Side-chain changes in a nanobody against 6-carboxy-5,6,7,8-tetrahydropterin synthase

The target is 6-carboxy-5,6,7,8-tetrahydropterin synthase from Pseudomonadota.

Target sequence: MRITKQFTFDAAHFLPHAEEGHPNRRLHGHSFRVIVALDGMPAEDTGLIRDFGEVENILGQAQEELDHRFLNEIEGLEAPTLENITLWLWTRLAAPLPELARIEIHRDSCGEACIYEGSRHGKQKS

Starting nanobody, numbered sequentially along the chain: EVQLVESGGGLVQPGGSLRLSCAASGFTFEYYPMSWVRQAPGKGLEWVATIFQVLELIDYVDSVKGRFTISRDNAKKSLYLQMNSLRAEDTAVYYCAKLLGYTRSTDVDYRGQGTLVTVSS

The two are predicted to dock like this:
């Protein structure tokens, strides 16, 4: 069974590996929409996979680290492709959310997204 | 400052095995993809394998698939390359590399001084 929670953040970035003169080499901003999926079975005592208030709190902390930031100055995001932002979020969220099954990051203005579902074995690492 | 120190190279016969190690310091190891690249005598750099920072996502150059295994230990800040069924064409200096993001190229953020692997009869 799967539950989801989403948040948004706005950030500036550039891609340092883009060719000289390519638009991605220039500093620019995007709005990002993040969807986090948690897999599990409802607990017998609560009927919940995870409390949404706890999920909101955990995601809110990650959101504050990204929102209104220059992504390239964040350790691990020096090359802030959608793929690398997605993996950074997974690394940041995997420990507090052992139920984590999927992260999606969307740039809705461009119709672009990265979707990462992990491996079925990735939840066991801490 | 980023430091990457490779070890475990040496002389080995064809069909033999070696395990390379890389000790990393000066950065948050678990935040970055890591790779092995190699340089055969008189040749340019060749990408060998990459392991991502999460979930053991792994990619290999075709010539080493099934023979080489890349792994990492985030607690020890270490990268490994298990090399089995070695061939003369695997003779090279092997470098540990820190990547900013995934690439199959040899355009890496930082690499160590390397460890020599020689495969000969």
């Amino acid at each position: 069974m799967r539950i989801t929670k989403q948040f948004t953040f706005d950030a500036a970035h550039f891609l340092p590996h883009a060719e000289e003169g390519h638009p991605n080499r220039r500093l620019h901003g995007h709005s990002f929409r993040v969807i986090v999926a948690l897999d599990g079975m409802p607990a017998e005592d609560t009927g919940l996979i995870r409390d949404f208030g706890e999920v909101e709190n955990i995601l809110g902390q990650a959101q504050e680290e990204l929102d209104h930031r220059f992504l390239n100055e964040i350790e691990g995001l020096e090359a802030p492709t959608l793929e690398n932002i997605t993996l950074w979020l997974w690394t940041r969220l995997a420990a507090p959310l052992p139920e984590l099954a999927r992260i999606e990051i969307h740039r809705d203005s461009c119709g672009e997204a990265c979707i990462y579902e992990g491996s079925r074995h990735g939840k066991q690492k801490s | 400052e980023v430091q990457l120190v490779e070890s475990g190279g040496g002389l080995v016969q064809p069909g033999g095995s070696l395990r390379l190690s890389c000790a990393a310091s000066g950065f948050t190891f678990e935040y970055y993809p890591m790779s092995w690249v190699r340089q055969a005598p008189g040749k340019g750099l060749e990408w060998v394998a990459t392991i991502f920072q999460v979930l053991e996502l792994i990619d290999y150059v075709d010539s080493v698939k099934g023979r080489f295994t890349i792994s990492r230990d985030n607690a020890k800040k270490s990268l490994y390359l298990q090399m089995n069924s070695l061939r003369a064409e695997d003779t090279a200096v092997y470098y540990c590399a820190k990547l900013l993001g995934y690439t199959r190229s040899t355009d890496v953020d930082y690499r160590g001084q390397g460890t020599l692997v020689t495969v000969s009869s």

All structures and binding effects described here are computed predictions, not experimental observations.

The first mutant changes the nanobody's tyrosine 32 to lysine. In CDR1, Tyr32 rests against target Glu75, Gly76 and Glu78, and hydrogen bonds to Glu78 and the Gly76 backbone. The mutant is predicted to bind much more weakly than the starting design, which remains the running best. No reliable binding arrangement emerges, suggesting that a positive charge cannot replace the ring and hydroxyl, even beside glutamates.

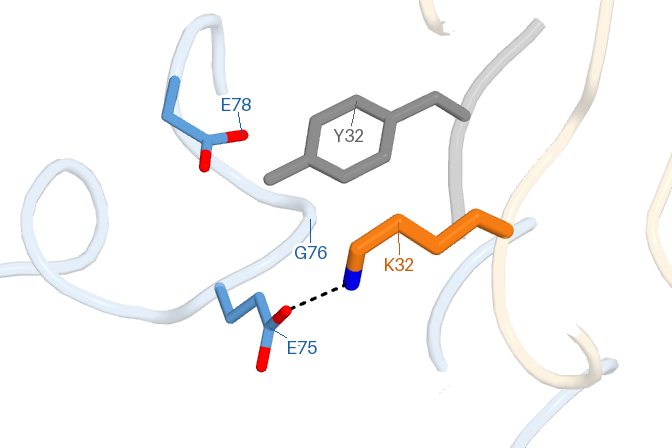
Nanobody tyrosine 32 to lysine, with the old side chain gray, the new one orange, and target Glu75, Gly76 and Glu78 blue. Only one of the repeated predictions is pictured each time, with dashes for its possible hydrogen bonds; the text goes by what most predictions agree on, which may be fewer bonds.

In CDR2, the next mutant changes glutamine 53 to lysine, replacing a residue that lies against target Leu87. The predicted effect is strongly negative. The new contacts are uncertain, but a charge may be costly so close to a nonpolar side chain.

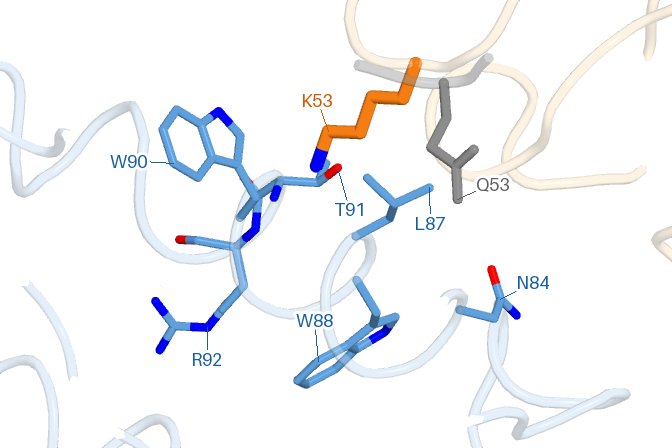
Glutamine 53 to lysine, overlaid on the earlier design's pose, with target Asn84, Leu87, Trp88, Trp90 and Thr91.

Glutamate 56 to histidine alters a CDR2 residue that has no consistent target contact in the starting design. Predicted binding is greatly reduced. The mutant cannot be placed with confidence, and the starting contacts do not explain the loss.

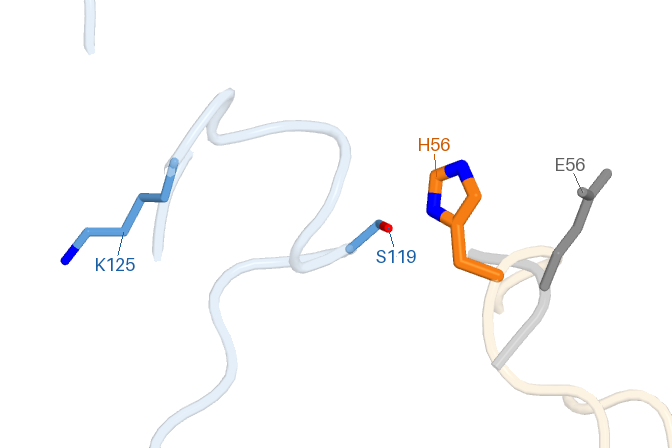
Glutamate 56 to histidine, with target Ser119 and Lys125.

In CDR3, Leu100 leans on target Glu78 while its backbone hydrogen bonds to target Asn84. With leucine 100 to methionine, the nanobody is predicted to bind worse. Its placement is uncertain, though a flexible, unbranched chain may fit here less snugly than leucine.

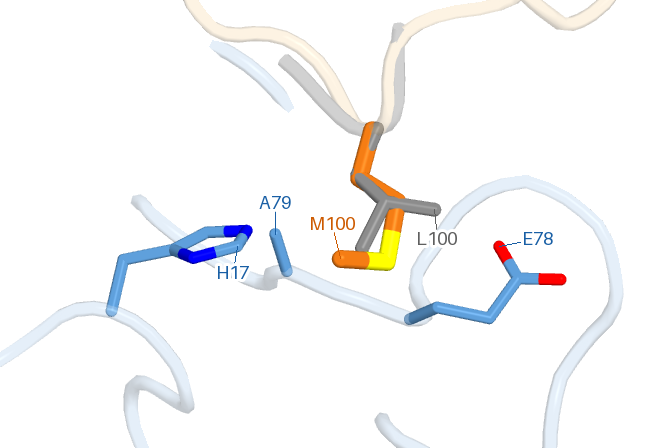
Leucine 100 to methionine, with target His17, Glu78 and Ala79.

Tyrosine 32 to arginine returns to the ring that lies along target Glu75, Gly76 and Glu78. This mutant is predicted to bind far worse, and it yields no dependable complex. Arginine can pair with carboxylates, but it probably cannot reproduce tyrosine's shape and hydrogen bond geometry.

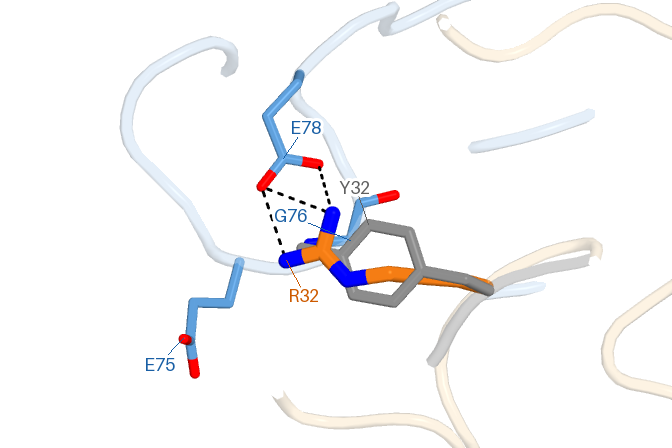
Tyrosine 32 to arginine, with target Glu75, Gly76 and Glu78.

Phenylalanine 27 to histidine changes a CDR1 residue that only grazes target Glu75. Predicted binding is sharply reduced, with no clear placement on the target. So faint a contact does not account for this. Phenylalanine here often supports the fold of CDR1, which a more polar ring might disturb.

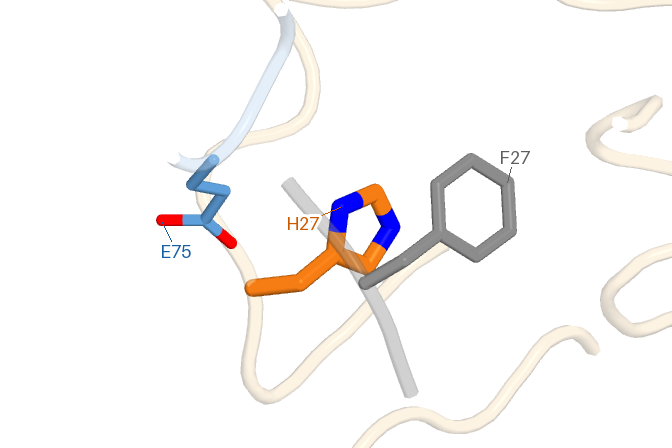
Phenylalanine 27 to histidine, with target Glu75.

Tyrosine 32 to histidine puts a different aromatic ring where the nanobody hydrogen bonds to target Gly76 and Glu78. The predicted effect is strongly negative. The new contacts cannot be assigned reliably, but histidine is shorter and probably cannot reach the partners of tyrosine's hydroxyl.

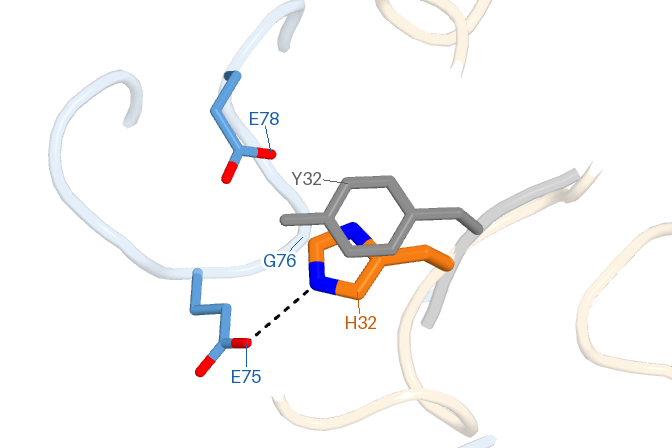
Tyrosine 32 to histidine, with target Glu75, Gly76 and Glu78.

Leucine 55 to methionine replaces a CDR2 side chain that touches target Tyr116 and Gly118. The mutant is predicted to bind more tightly and becomes the running best, so Met55 is carried forward. Methionine makes no persistent target contact, leaving the gain without a direct explanation. Removing the branched leucine may let the loop settle more comfortably.

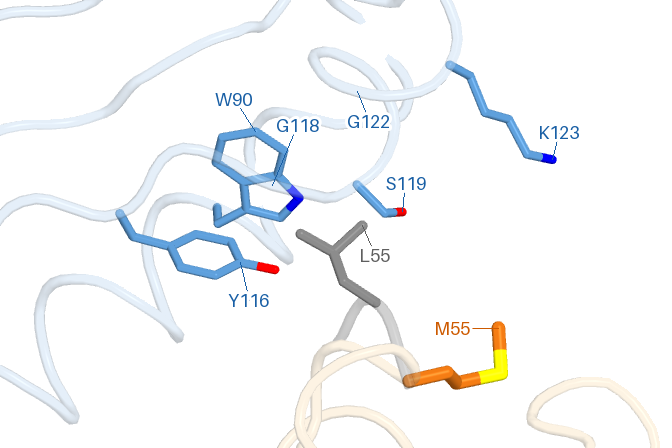
Leucine 55 to methionine, with target Trp90, Tyr116, Gly118, Ser119 and Lys123.

Tyrosine 32 to arginine is now tried alongside Met55, with the tyrosine still contacting target Glu75, Gly76 and Glu78. The mutant is predicted to bind much more weakly than the running best. Again no convincing complex forms, so the CDR2 change does not appear to relax the need for tyrosine.

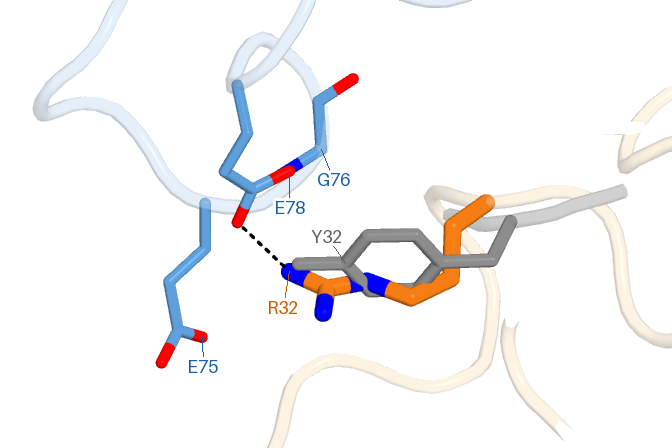
Tyrosine 32 to arginine in the Met55 design, with target Glu75, Gly76 and Glu78.

Leucine 100 to aspartate swaps the CDR3 side chain resting on target Glu78 for a short acidic one. Predicted binding is greatly reduced. Although the bound arrangement is unresolved, aspartate plausibly gives up nonpolar packing and also repels that glutamate.

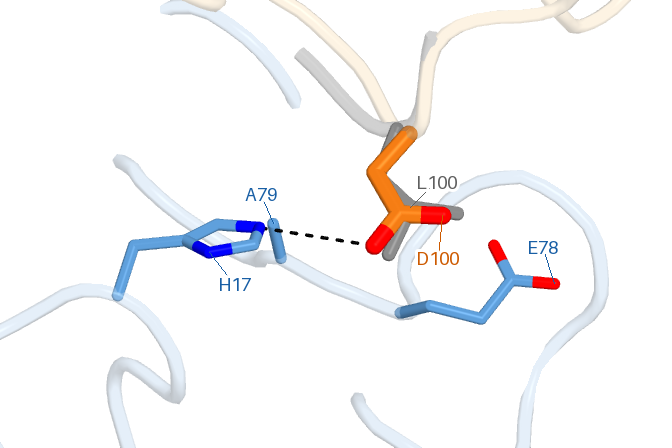
Leucine 100 to aspartate, with target His17, Glu78 and Ala79.

The next mutant changes tyrosine 31 to leucine in CDR1, where the ring touches target Glu75 and Thr91. The predicted effect is positive, and Leu31 joins Met55 in the running best. In this model leucine keeps only the Glu75 contact, so added contacts do not explain the gain. A smaller nonpolar side chain may simply be easier to accommodate.

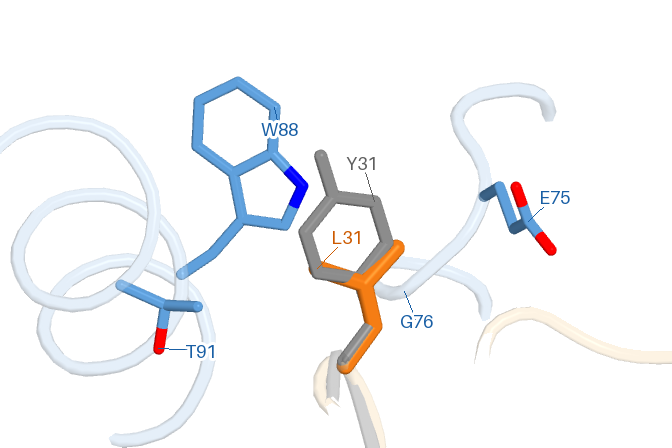
Tyrosine 31 to leucine, with target Glu75, Gly76, Trp88 and Thr91.

Threonine 28 to asparagine alters a CDR1 residue that hydrogen bonds to target Glu75 through its backbone and side chain. The mutant is predicted to bind worse. Asn28 still touches Glu75 but no longer hydrogen bonds to it, and the backbone bond from nanobody Leu100 to target Asn84 also disappears. Threonine's short hydroxyl-bearing side chain seems better spaced for this carboxylate.

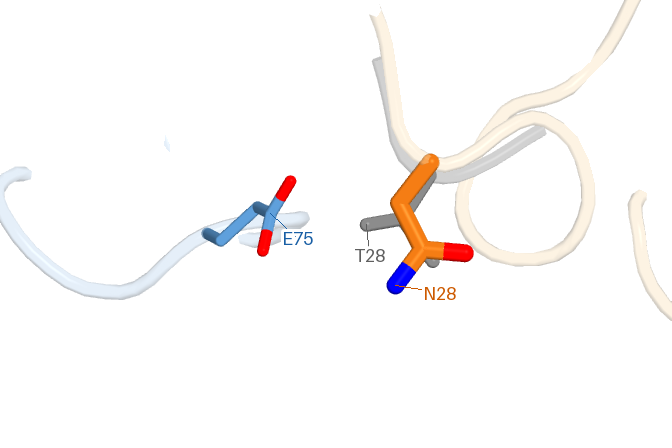
Threonine 28 to asparagine, with target Glu75.

Next comes glutamate 56 to threonine. In the running best, nanobody Glu56 now hydrogen bonds to target Tyr116 and the backbone of Ser119, and also rests against that serine. The mutant is predicted to bind far more weakly. It has no trustworthy placement, but threonine likely lacks the reach and the carboxylate that these bonds use. A need for that chemistry could also underlie the earlier histidine result.

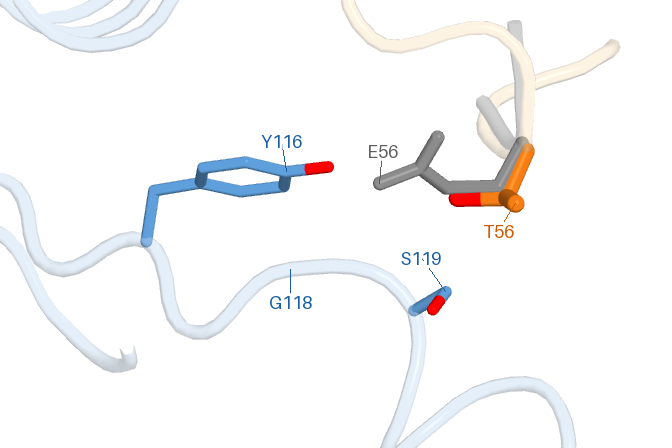
Glutamate 56 to threonine, overlaid on the earlier design's pose, with target Tyr116, Gly118 and Ser119.

Threonine 28 to arginine puts a positive charge where the nanobody's hydroxyl bonds to target Glu75. Predicted binding is reduced. Arg28 lies against Glu75 and keeps the backbone hydrogen bond, but forms none through its side chain. Nanobody Glu56 also loses its bond to target Ser119, as does Leu100 to target Asn84. As with asparagine, losing a well-placed hydroxyl seems to be the cost, and opposite charge does not repay it.

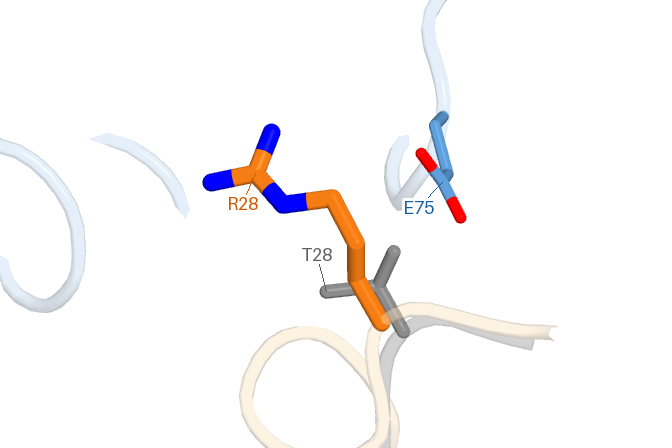
Threonine 28 to arginine, with target Glu75.

Phenylalanine 52 to leucine changes a CDR2 residue that sits against target Leu87. This mutant is predicted to bind better and becomes the running best, adding Leu52 to Leu31 and Met55. Leucine preserves the Leu87 contact, while nanobody Glu30 now reaches target Thr91. Less bulk may allow the neighboring loops to sit closer to this target helix.

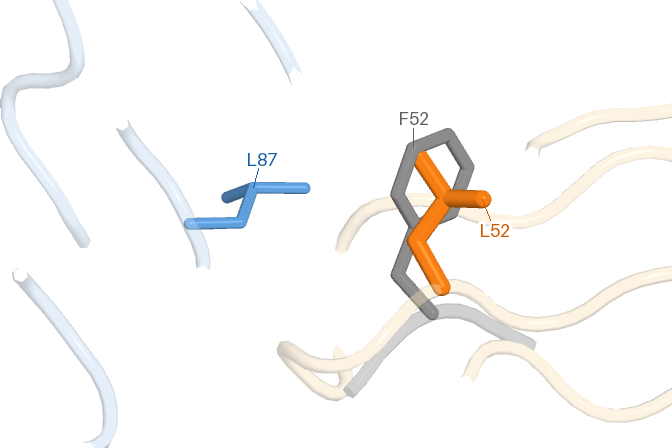
Phenylalanine 52 to leucine, with target Leu87.

Methionine 55 to alanine shortens a nanobody side chain that has no regular partner on the target. Predicted binding is essentially unchanged, and the running best keeps Met55. Alanine finds no lasting contact either, which supports the idea that the earlier gain comes from removing leucine more than from adding methionine.

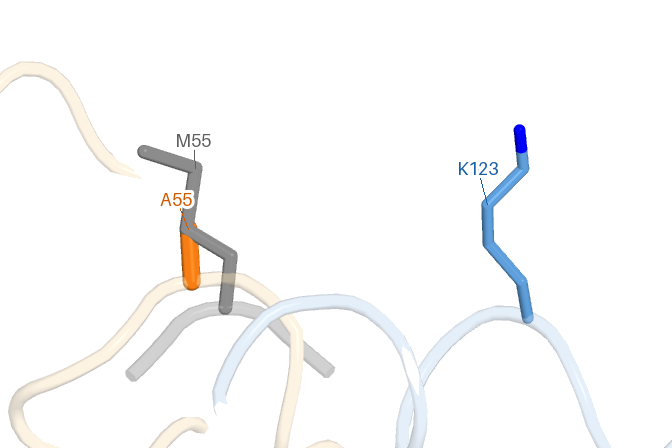
Methionine 55 to alanine, with target Lys123.

Leucine 57 to tryptophan enlarges a CDR2 side chain that touches target Leu87 and Tyr116. The predicted effect is strongly negative. The nanobody shifts, and Trp57 meets target Tyr116 and Gly122 but leaves Leu87. Nanobody Glu30 parts from target Thr91, while Gln53 and Glu56 lose their hydrogen bonds to target Asn84 and Tyr116, respectively. The large ring probably pushes the interface out of alignment.

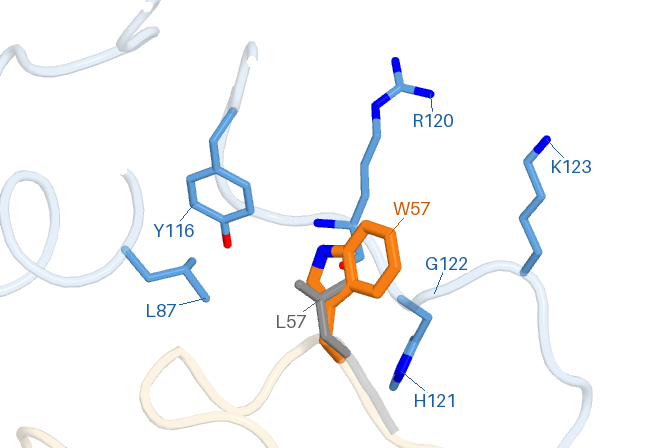
Leucine 57 to tryptophan, with target Leu87, Tyr116 and Arg120 through Lys123.

Leucine 100 to lysine alters the CDR3 residue that, in the current running best, contacts only target Glu78. The mutant is predicted to bind more weakly. Lys100 keeps that contact and makes a backbone hydrogen bond to target Asn84, so the contacts do not explain the loss. Taken with methionine and aspartate, it suggests a preference for a branched, nonpolar side chain.

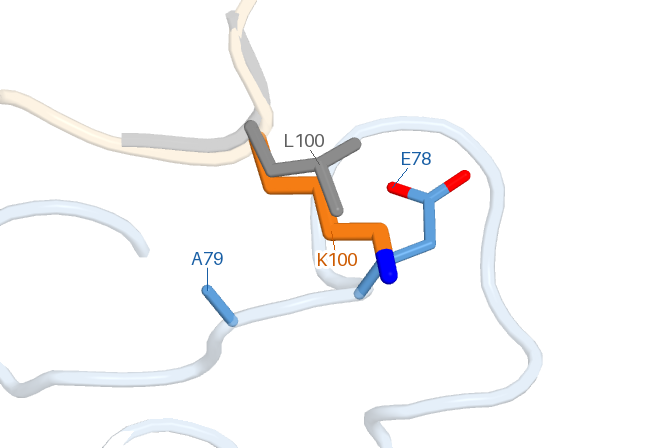
Leucine 100 to lysine, with target Glu78 and Ala79.

The best design overall combines tyrosine 31 to leucine, phenylalanine 52 to leucine and leucine 55 to methionine. It is predicted to bind far more tightly than the start, and its interface is modelled with moderate confidence.

Final nanobody: EVQLVESGGGLVQPGGSLRLSCAASGFTFELYPMSWVRQAPGKGLEWVATILQVMELIDYVDSVKGRFTISRDNAKKSLYLQMNSLRAEDTAVYYCAKLLGYTRSTDVDYRGQGTLVTVSS

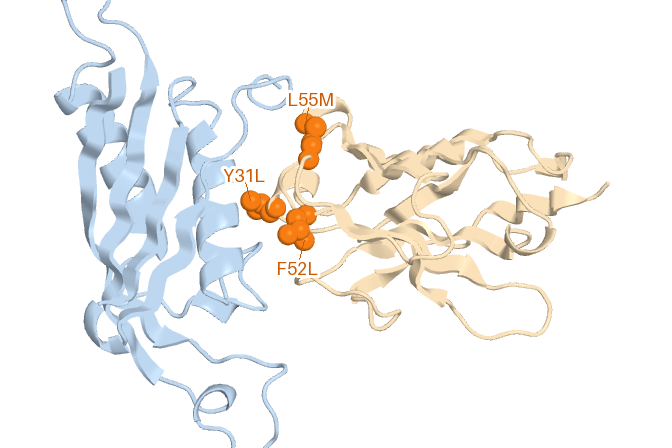
The final complex, with the target pale blue, the nanobody pale orange, and side chains that differ from the start as orange spheres.

At the target's acidic loop, from Glu75 to Glu78, the predictions favor well-placed neutral groups over positive charge. The nanobody does best with the hydroxyl of Thr28 at target Glu75, the ring and hydroxyl of Tyr32 at target Gly76 and Glu78, and nonpolar Leu100 against that same Glu78.

Across the target helix bearing Leu87, Trp90 and Thr91, and the strand bearing Tyr116, the predictions favor moderately sized nonpolar side chains: nanobody Leu31, Leu52 and Leu57, alongside the untested Val54. They also favor keeping nanobody Gln53 and Glu56, which hydrogen bond to target Asn84 and Tyr116. Nanobody position 55 needs no stable contact and accepts methionine or alanine.

The changes to avoid in the nanobody, according to these predictions, are basic residues at 28, 32, 53 or 100, asparagine at 28, methionine or aspartate at 100, histidine in place of Phe27 or Tyr32, loss of the glutamate at 56, and a bulky ring at 57.